User: This site asks a binder to do several things at once. It has a greasy pocket, acidic side chains around it, and a loop whose backbone is open to hydrogen bonding. Oily groups must be buried without leaving charges or polar backbone unsatisfied. The target is a nitrogen fixation protein from a Rhodocyclaceae bacterium, and the binder is a 64-residue minibinder.

Target: MTRVAIATQGFSQVSRHAGRAREWIVAELAGEGEAFSFVRITLAAEEILHLATEDKPHPLDGVELFVAGSAGEGFVRHMARRGAEVVLTGETDPQRVCELLSSARALPEPGFDPTRVLCRIRDLFSRH

Starting binder: NEFRPLRLHFPDGSVAVYIVNPDGTATPFPPGLTENQKRQARFAIRLKASQLKREEEARRRAAQ

Folding the sequences together gives this model.
């Protein structure tokens, strides 16, 4: 299993503030064609990743990918030192993030409007 | 199946194809990926390698 953490606000929307997010969805992915599971994790204020240090156990230890709407370069480098990748995305639905990741589909870039893209595709082929 | 490429589908409809080994090594990235896309590709390769390793272990147990 491969662990992913998605920064959220209220567990319903991908957060634009990875380093300060307290509400995380942590998913366990098994790869293409496999089911995945997830849990909701609330960090304490002092546990936000902006404040986290390597010398203490952390609730998000073992995460291999962090997903958020935005993050600073320092955050990206800090996670890379811990062996984790950071992917920034314009996707707002955390469940959709998990679905895309588990089906080998790249996340849309930040500032990408998936509603505009879906509307364009729908207009070209057929109504749904 | 014995052939196991990773097909990473991008939102613009393009597809990057990687040959992924169970040890986590893979064919090089194509040119033109952003740093954010490279990070996602590295993760996708890691996930595929983990899946391939579990599938090999499962096949070994089933053959015993």
């Amino acid at each position: 299993m491969t662990r992913v953490a998605i920064a959220t606000q209220g567990f319903s929307q991908v957060s634009r503030h990875a380093g300060r997010a307290r509400e995380w969805i942590v998913a366990e992915l098994a790869g293409e064609g496999e089911a995945f599971s997830f849990v909701r994790i609330t960090l304490a204020a002092e546990e936000i990743l902006h404040l986290a240090t390597e010398d203490k156990p952390h609730p998000l230890d073992g995460v291999e990918l962090f997903v958020a709407g935005s993050a600073g370069e320092g955050f990206v480098r800090h996670m890379a030192r811990r062996g984790a990748e950071v992917v920034l995305t314009g996707e707002t639905d955390p469940q959709r993030v998990c679905e895309l990741l588990s089906s080998a589909r790249a996340l849309p870039e930040p500032g990408f409007d998936p509603t505009r893209v879906l509307c364009r595709i729908r207009d070209l082929f057929s109504r749904h | 199946n014995e052939f196991r490429p990773l097909r990473l589908h991008f939102p613009d409809g393009s597809v990057a194809v990687y040959i992924v080994n169970p040890d986590g090594t893979a064919t090089p990235f194509p040119p033109g990926l952003t740093e954010n896309q490279k990070r996602q590709a590295r993760f996708a390769i890691r996930l595929k390698a983990s899946q391939l390793k579990r599938e090999e272990e499962a096949r070994r147990r089933a053959a015993q």

How does the starting design meet the site?

Reply: Mostly with one long helix and one strand. On the helix, binder Phe43 fills the pocket formed by target Thr2, Val4, Leu29, Leu65 and Leu101. Binder Arg42 and Arg46 form salt bridges with target Glu85 and Glu64. On the strand, binder Leu8 lies on target Ala104, Arg105 and Ala106, while the backbone of His9 hydrogen-bonds to that of Ala104 and Ala106. The structures are predicted, and each mutation's effect comes from comparing a prediction model's interface scores, not from an experiment.

User: With the starting design as the reference, take the mutant Q40Y + R42L. Binder Gln40 sits mid-helix against target Val87, Ala106 and Leu107, and its side chain hydrogen-bonds to the backbone of Arg105 and Leu107. Arg42 pairs with Glu85. What happens?

Reply: It ranks worse, so the reference stays. Tyr40 keeps the hydrogen bond to the backbone of Arg105 but loses the one to Leu107, and Leu42 still touches Glu85 without the salt bridge. Lost polar contacts probably contribute, though the pair can't be split into separate effects.

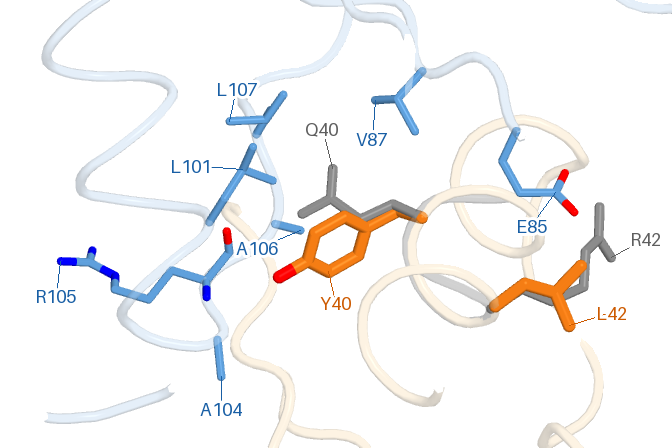
Q40Y and R42L, with old side chains in gray, new ones in orange and target residues, including Glu85, Arg105 and Leu107, in blue. These views use one predicted model apiece and draw its polar contacts as dashes; a bond that most other predictions lack is treated as absent in the text.

User: Now Q40N alone, which keeps the amide of Gln40 but shortens the side chain. How does that compare?

Reply: This mutant ranks better and becomes the new reference, so Asn40 is carried forward. Asn40 still touches target Val87 and Ala106 and hydrogen-bonds to the backbone of Leu107, but gives up the bond to Arg105. Elsewhere, binder Thr34 gains a hydrogen bond to target Glu109. The smaller amide may simply fit better here, since the direct contacts at position 40 don't increase.

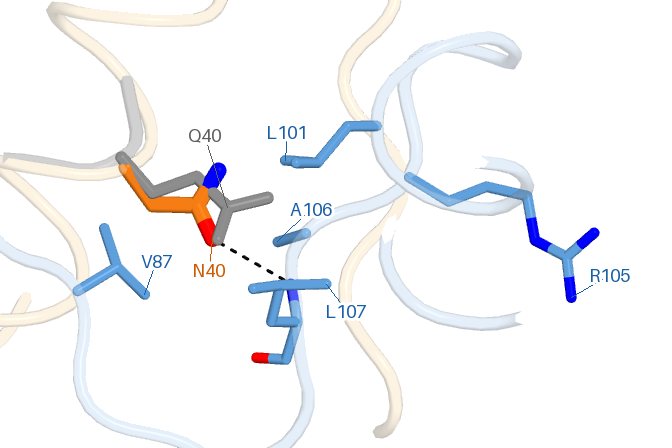
Q40N beside target Val87, Ala106 and Leu107.

User: Next is L6M + R54K. Binder Leu6, on the strand, only grazes target Ala104. Arg54, late in the helix, packs against Ala30 and its side chain hydrogen-bonds to that residue's backbone. Does the conservative pair hold up?

Reply: No, it ranks far worse, and the reference is unchanged. Met6 grazes Ala104 much as Leu6 did, while Lys54 loses both contacts with Ala30 and just brushes target Met1. Keeping the positive charge evidently doesn't preserve arginine's contacts, but the two mutations were made together, so the loss can't be assigned to either.

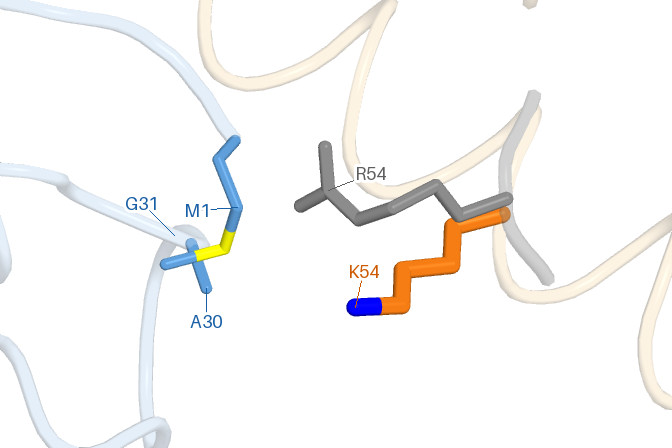
R54K near target Met1, Ala30 and Gly31.

User: What about R39H? Binder Arg39 lies on the helix against target Val76, Glu85 and Val86, with a side-chain hydrogen bond to the backbone of Val86.

Reply: The mutant ranks about level with the reference, which stays in place. His39 still packs on Val86 and now hydrogen-bonds to Glu85, but it no longer reaches Val76. Binder Arg46 also picks up a salt bridge with Glu85. New polar contacts may offset the ones given up.

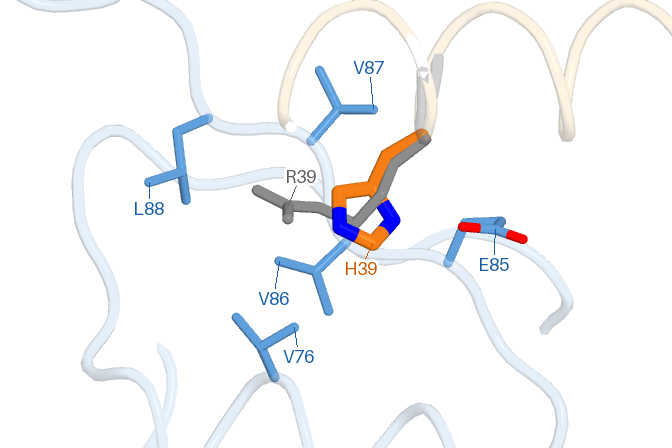
R39H beside target Val76, Glu85 and Val86.

User: Consider L8E + P11A. Binder Leu8 covers target Ala104, Arg105 and Ala106. Pro11, in the loop after the strand, packs on Ala106, Pro108 and Phe112.

Reply: The modelled interaction gets much weaker, so neither mutation is kept. Glu8 only grazes Arg105, Ala11 has no steady contact with the target, and both backbone hydrogen bonds from binder His9 disappear. Two nonpolar contact surfaces are lost together, a likely reason for the drop, although their shares are unknown.

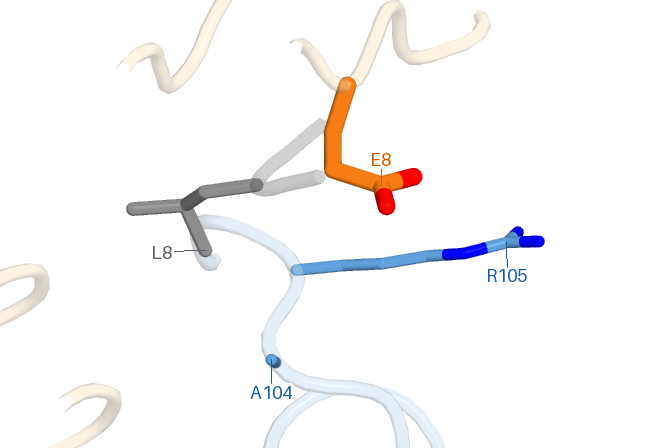
L8E near target Ala104 and Arg105, with the old binder laid onto the new pose.

User: Then F43E + R46T. Binder Phe43 occupies the greasy pocket and also touches target Glu64. Arg46 forms a salt bridge with Glu64, and its side chain hydrogen-bonds to the backbone of Gly83.

Reply: This one ranks far worse, and the reference stands. The model can no longer place either new side chain with confidence, so there are no reliable new contacts to describe. A negative charge suits neither an oily pocket nor the nearby Glu64, which may explain part of the loss, but this mutant alone doesn't separate the two positions.

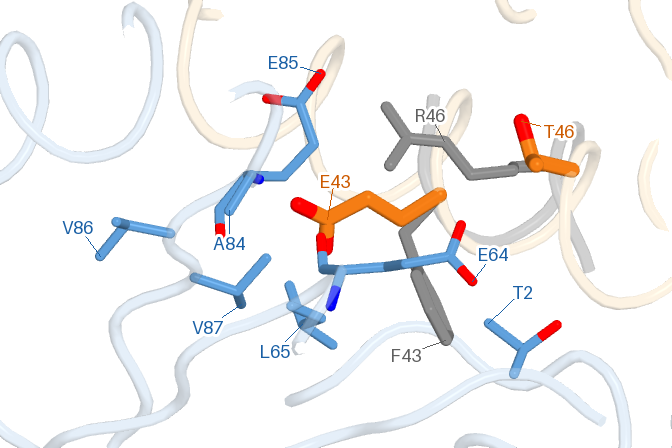
F43E and R46T near target Glu64, Leu65 and Glu85, with the mutant laid onto the earlier design's pose.

User: Q37E puts a charge on the helix where binder Gln37 lightly touches target Glu109. Which way does it go?

Reply: Neither, to any meaningful degree: it ranks about the same, and Gln37 stays. Glu37 places a negative charge close to that of Glu109, which is normally unfavorable. The original contact was slight, so this position probably has little influence.

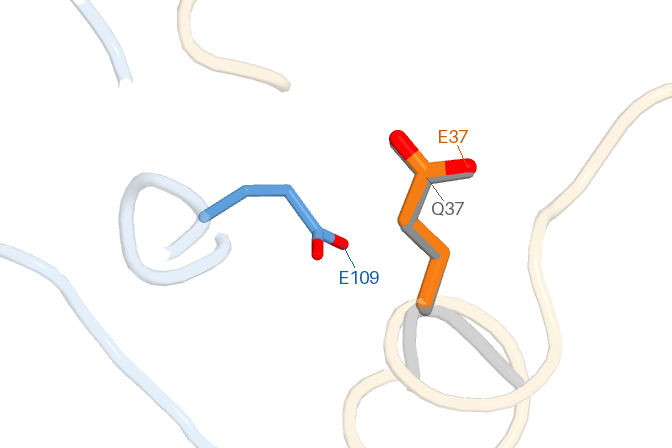
Q37E close to target Glu109.

User: The next mutant is L8M + R54Q. It changes Leu8 on the strand, which covers Ala104, Arg105 and Ala106, and Arg54 on the helix, which holds Ala30.

Reply: It ranks far worse, so both original residues remain. Met8 keeps only Ala106, and Gln54 loses Ala30, leaving a slight touch on Met1. Binder Pro11 also loses Ala106 and Phe112. Contact is reduced at both ends of the interface, a plausible cause, but the mutations are not isolated.

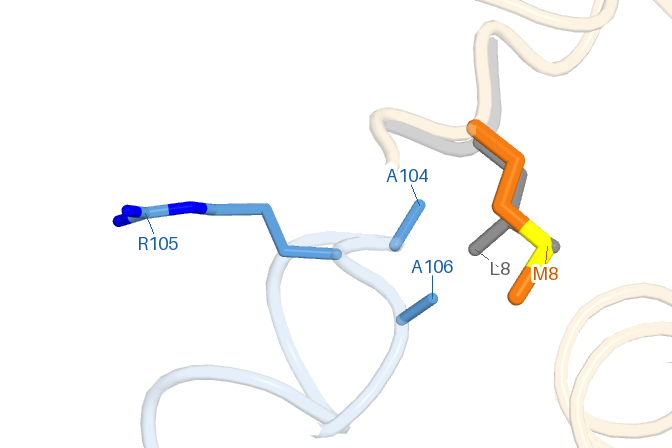
L8M beside target Ala104, Arg105 and Ala106.

User: Try position 54 by itself, with R54E. Its charge is reversed, and the residue at stake is the same Arg54 that packs on and hydrogen-bonds to Ala30.

Reply: The mutant ranks worse, and Arg54 is retained. Glu54 drops both contacts with Ala30 and barely reaches Met1, while the distant hydrogen bond from binder Thr34 to Glu109 also goes. As the only mutation here, R54E shows that this substitution is unfavorable in the model, probably because the hold on Ala30 is lost.

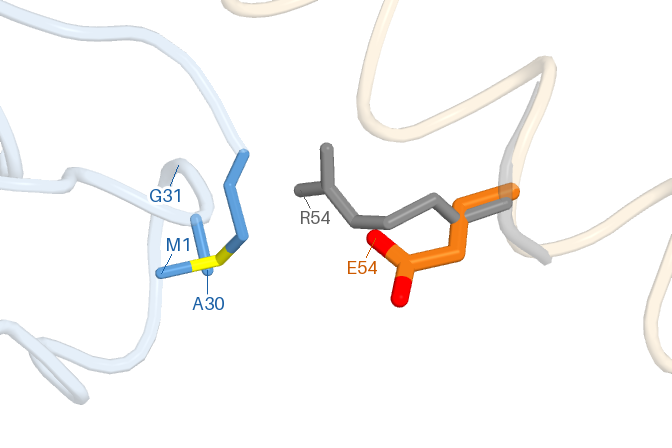
R54E near target Met1, Ala30 and Gly31.

User: How about L8M + P11M, with methionine replacing both the strand leucine and the loop proline that packs on Ala106, Pro108 and Phe112?

Reply: The predicted interaction becomes much weaker, and the reference is kept. Met8 again touches only Ala106, and Met11 only Pro108. Binder Leu6 gains contact with Ala104, but that doesn't compensate. Both replacements are nonpolar, so oiliness alone seems insufficient; the shape of the original side chains may matter.

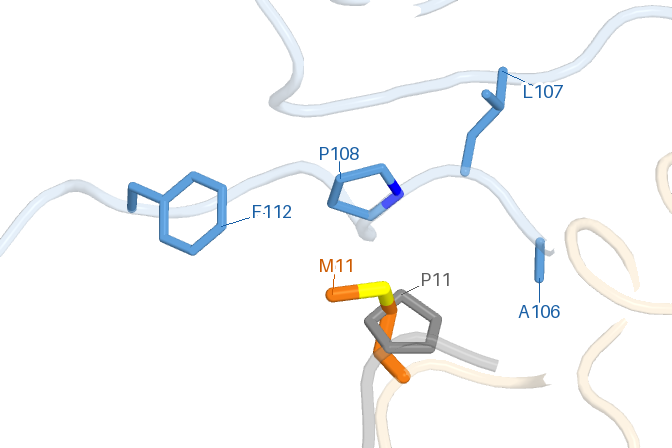
P11M near target Ala106, Pro108 and Phe112.

User: L8M + N40L changes the strand again, along with Asn40, which packs on Val87 and Ala106 and hydrogen-bonds to the backbone of Leu107.

Reply: It ranks worse, so Leu8 and Asn40 stay. Leu40 still packs on Val87 and Ala106 but cannot make the side-chain hydrogen bond to Leu107. Met8 is down to Ala106, and Pro11 loses all its listed contacts. The missing polar partner is a reasonable suspect, though L8M clouds the comparison.

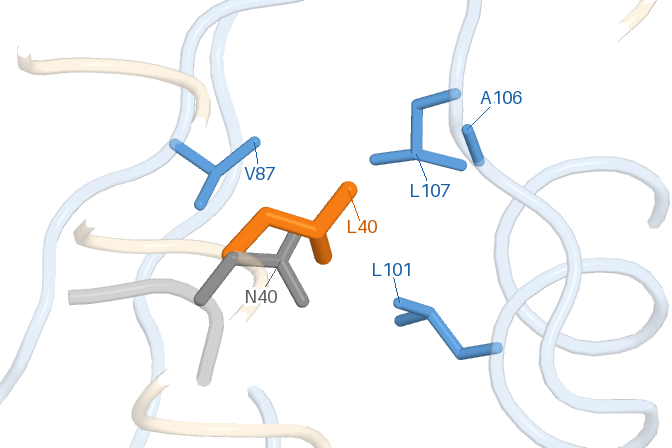
N40L beside target Val87, Ala106 and Leu107.

User: Now F43W, a larger aromatic in the pocket where Phe43 touches Thr2, Val4, Leu29, Glu64, Leu65 and Leu101.

Reply: This mutant ranks far worse, and Phe43 remains. Trp43 keeps Thr2, Glu64 and Leu65 and gains a hydrogen bond to Glu85, but loses Val4, Leu29 and Leu101. The whole pose shifts, and the strand loses contacts around Ala104. Tryptophan is probably too bulky for this pocket.

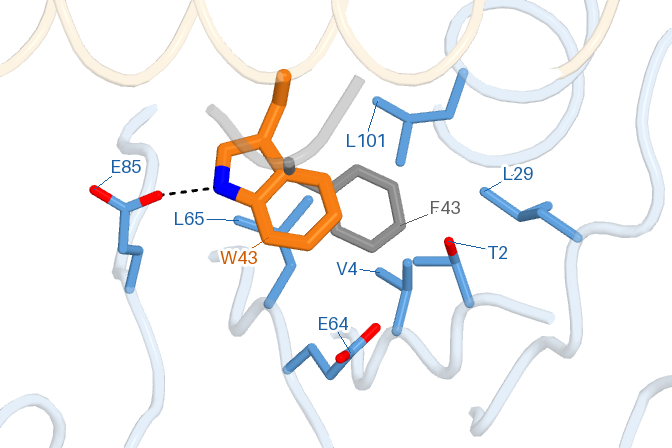
F43W in the pocket lined by target Val4, Leu29, Leu65 and Leu101.

User: R7E + R46T removes two positive charges. Binder Arg7 only grazes Ala104, whereas Arg46 has the salt bridge with Glu64 and the bond to the backbone of Gly83.

Reply: Even so, it ranks about the same, and the reference doesn't change. Glu7 grazes Ala104 as before, while Thr46 lightly touches Thr2 and Glu64. The contacts don't explain why losing the salt bridge costs so little. The pair's tolerance does make F43E the likelier source of the earlier loss with R46T.

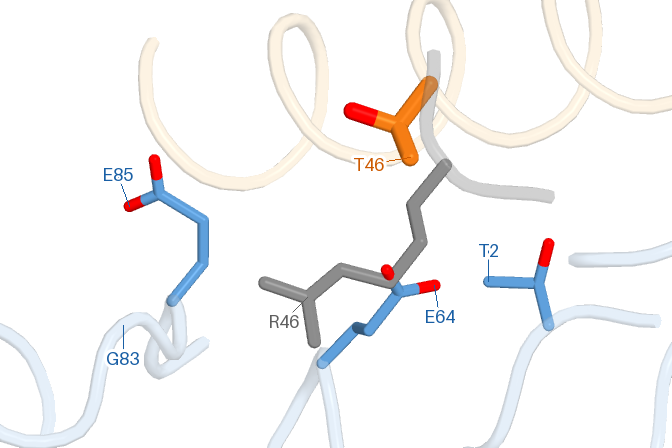
R46T near target Glu64, Gly83 and Glu85.

User: What does N40W do, replacing the compact amide with a large aromatic?

Reply: It ranks far worse, and Asn40 stays. Trp40 packs on Ala104, Arg105 and Ala106, exactly the residues that binder Leu8 then loses. It also gives up Val87 and the hydrogen bond to Leu107. The likely problem is size: the new ring takes the strand's place.

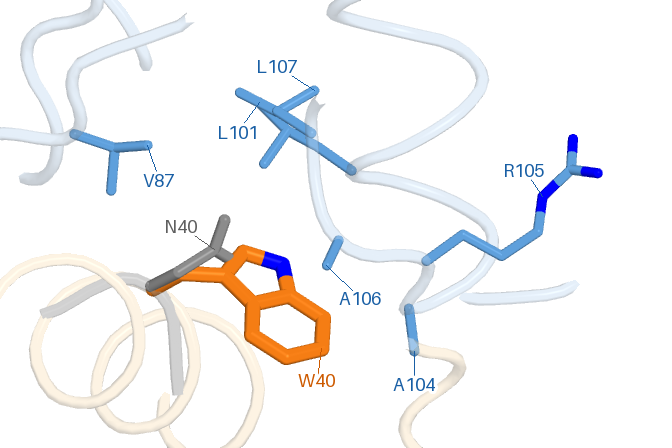
N40W beside target Ala104, Arg105 and Ala106.

User: I19M + T25E lies away from the interface. Ile19 is on the second strand and Thr25 in a loop, neither with a steady target contact. Does it matter?

Reply: It ranks better, so both mutations are carried forward into a new reference. Met19 and Glu25 make no steady target contact either. The contacts don't explain the gain, and the two mutations can't be credited separately.

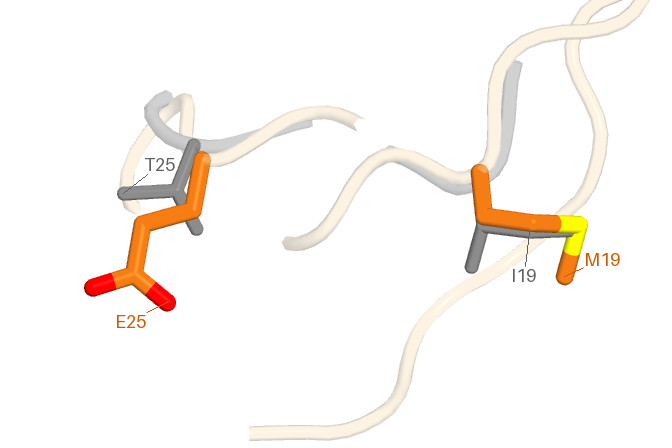
I19M and T25E, with no target residue close enough to be drawn.

User: And T34M + S50H? Binder Thr34, in a loop, hydrogen-bonds to Glu109, and Ser50, on the helix, grazes Met1 and Thr2.

Reply: The result is about level, so the reference stays. Met34 loses the bond to Glu109, while His50 packs on Thr2 and hydrogen-bonds to Glu64. A polar contact lost in one place and gained in another may balance out.

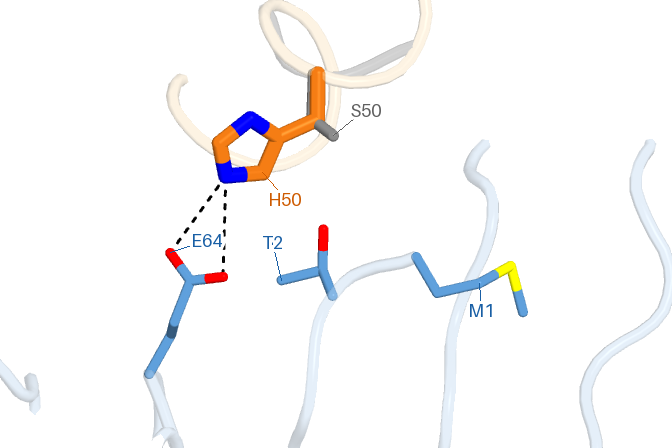
S50H near target Met1, Thr2 and Glu64.

User: Which design is best overall, then?

Reply: The one carrying Q40N and I19M + T25E. It ranks far better than the starting design, with a confidently predicted interface.

Final binder: NEFRPLRLHFPDGSVAVYMVNPDGEATPFPPGLTENQKRNARFAIRLKASQLKREEEARRRAAQ

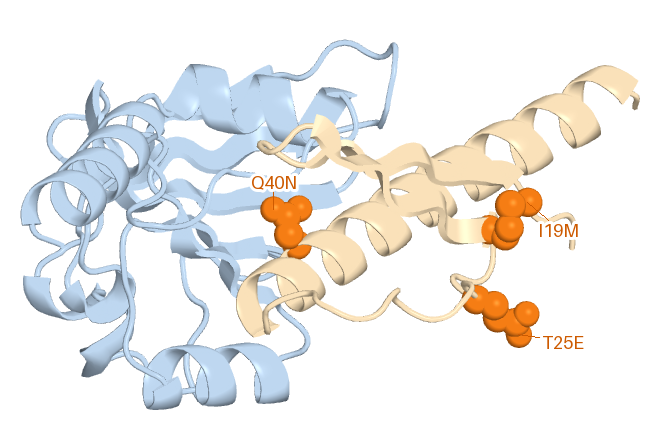
The whole final complex, with the target in pale blue, the binder in pale orange and the changed side chains as orange spheres.

User: What does this target want from a binder?

Reply: The predictions favor phenylalanine at position 43, in the pocket of Thr2, Val4, Leu29, Leu65 and Leu101. Tryptophan is a poor swap, and glutamate looks poor too, though it was tested only alongside R46T. Position 40 favors a small amide that reaches the backbone of Leu107; avoid tryptophan, and be wary of tyrosine and leucine, which were tested only in pairs.

On the strand and its loop, keep Leu8 over Ala104 to Ala106 and Pro11 against Ala106, Pro108 and Phe112. Every mutant altering them ranks lower, but always with a second mutation. At position 54, keep arginine on Ala30: glutamate alone is worse, and lysine and glutamine appear only in losing pairs.

Positions 37 and 39 tolerate the single changes tried, and position 46 accepts threonine alongside R7E, so a visible contact isn't always a critical one. Nor is the interface everything: I19M + T25E helps for reasons the contacts don't show.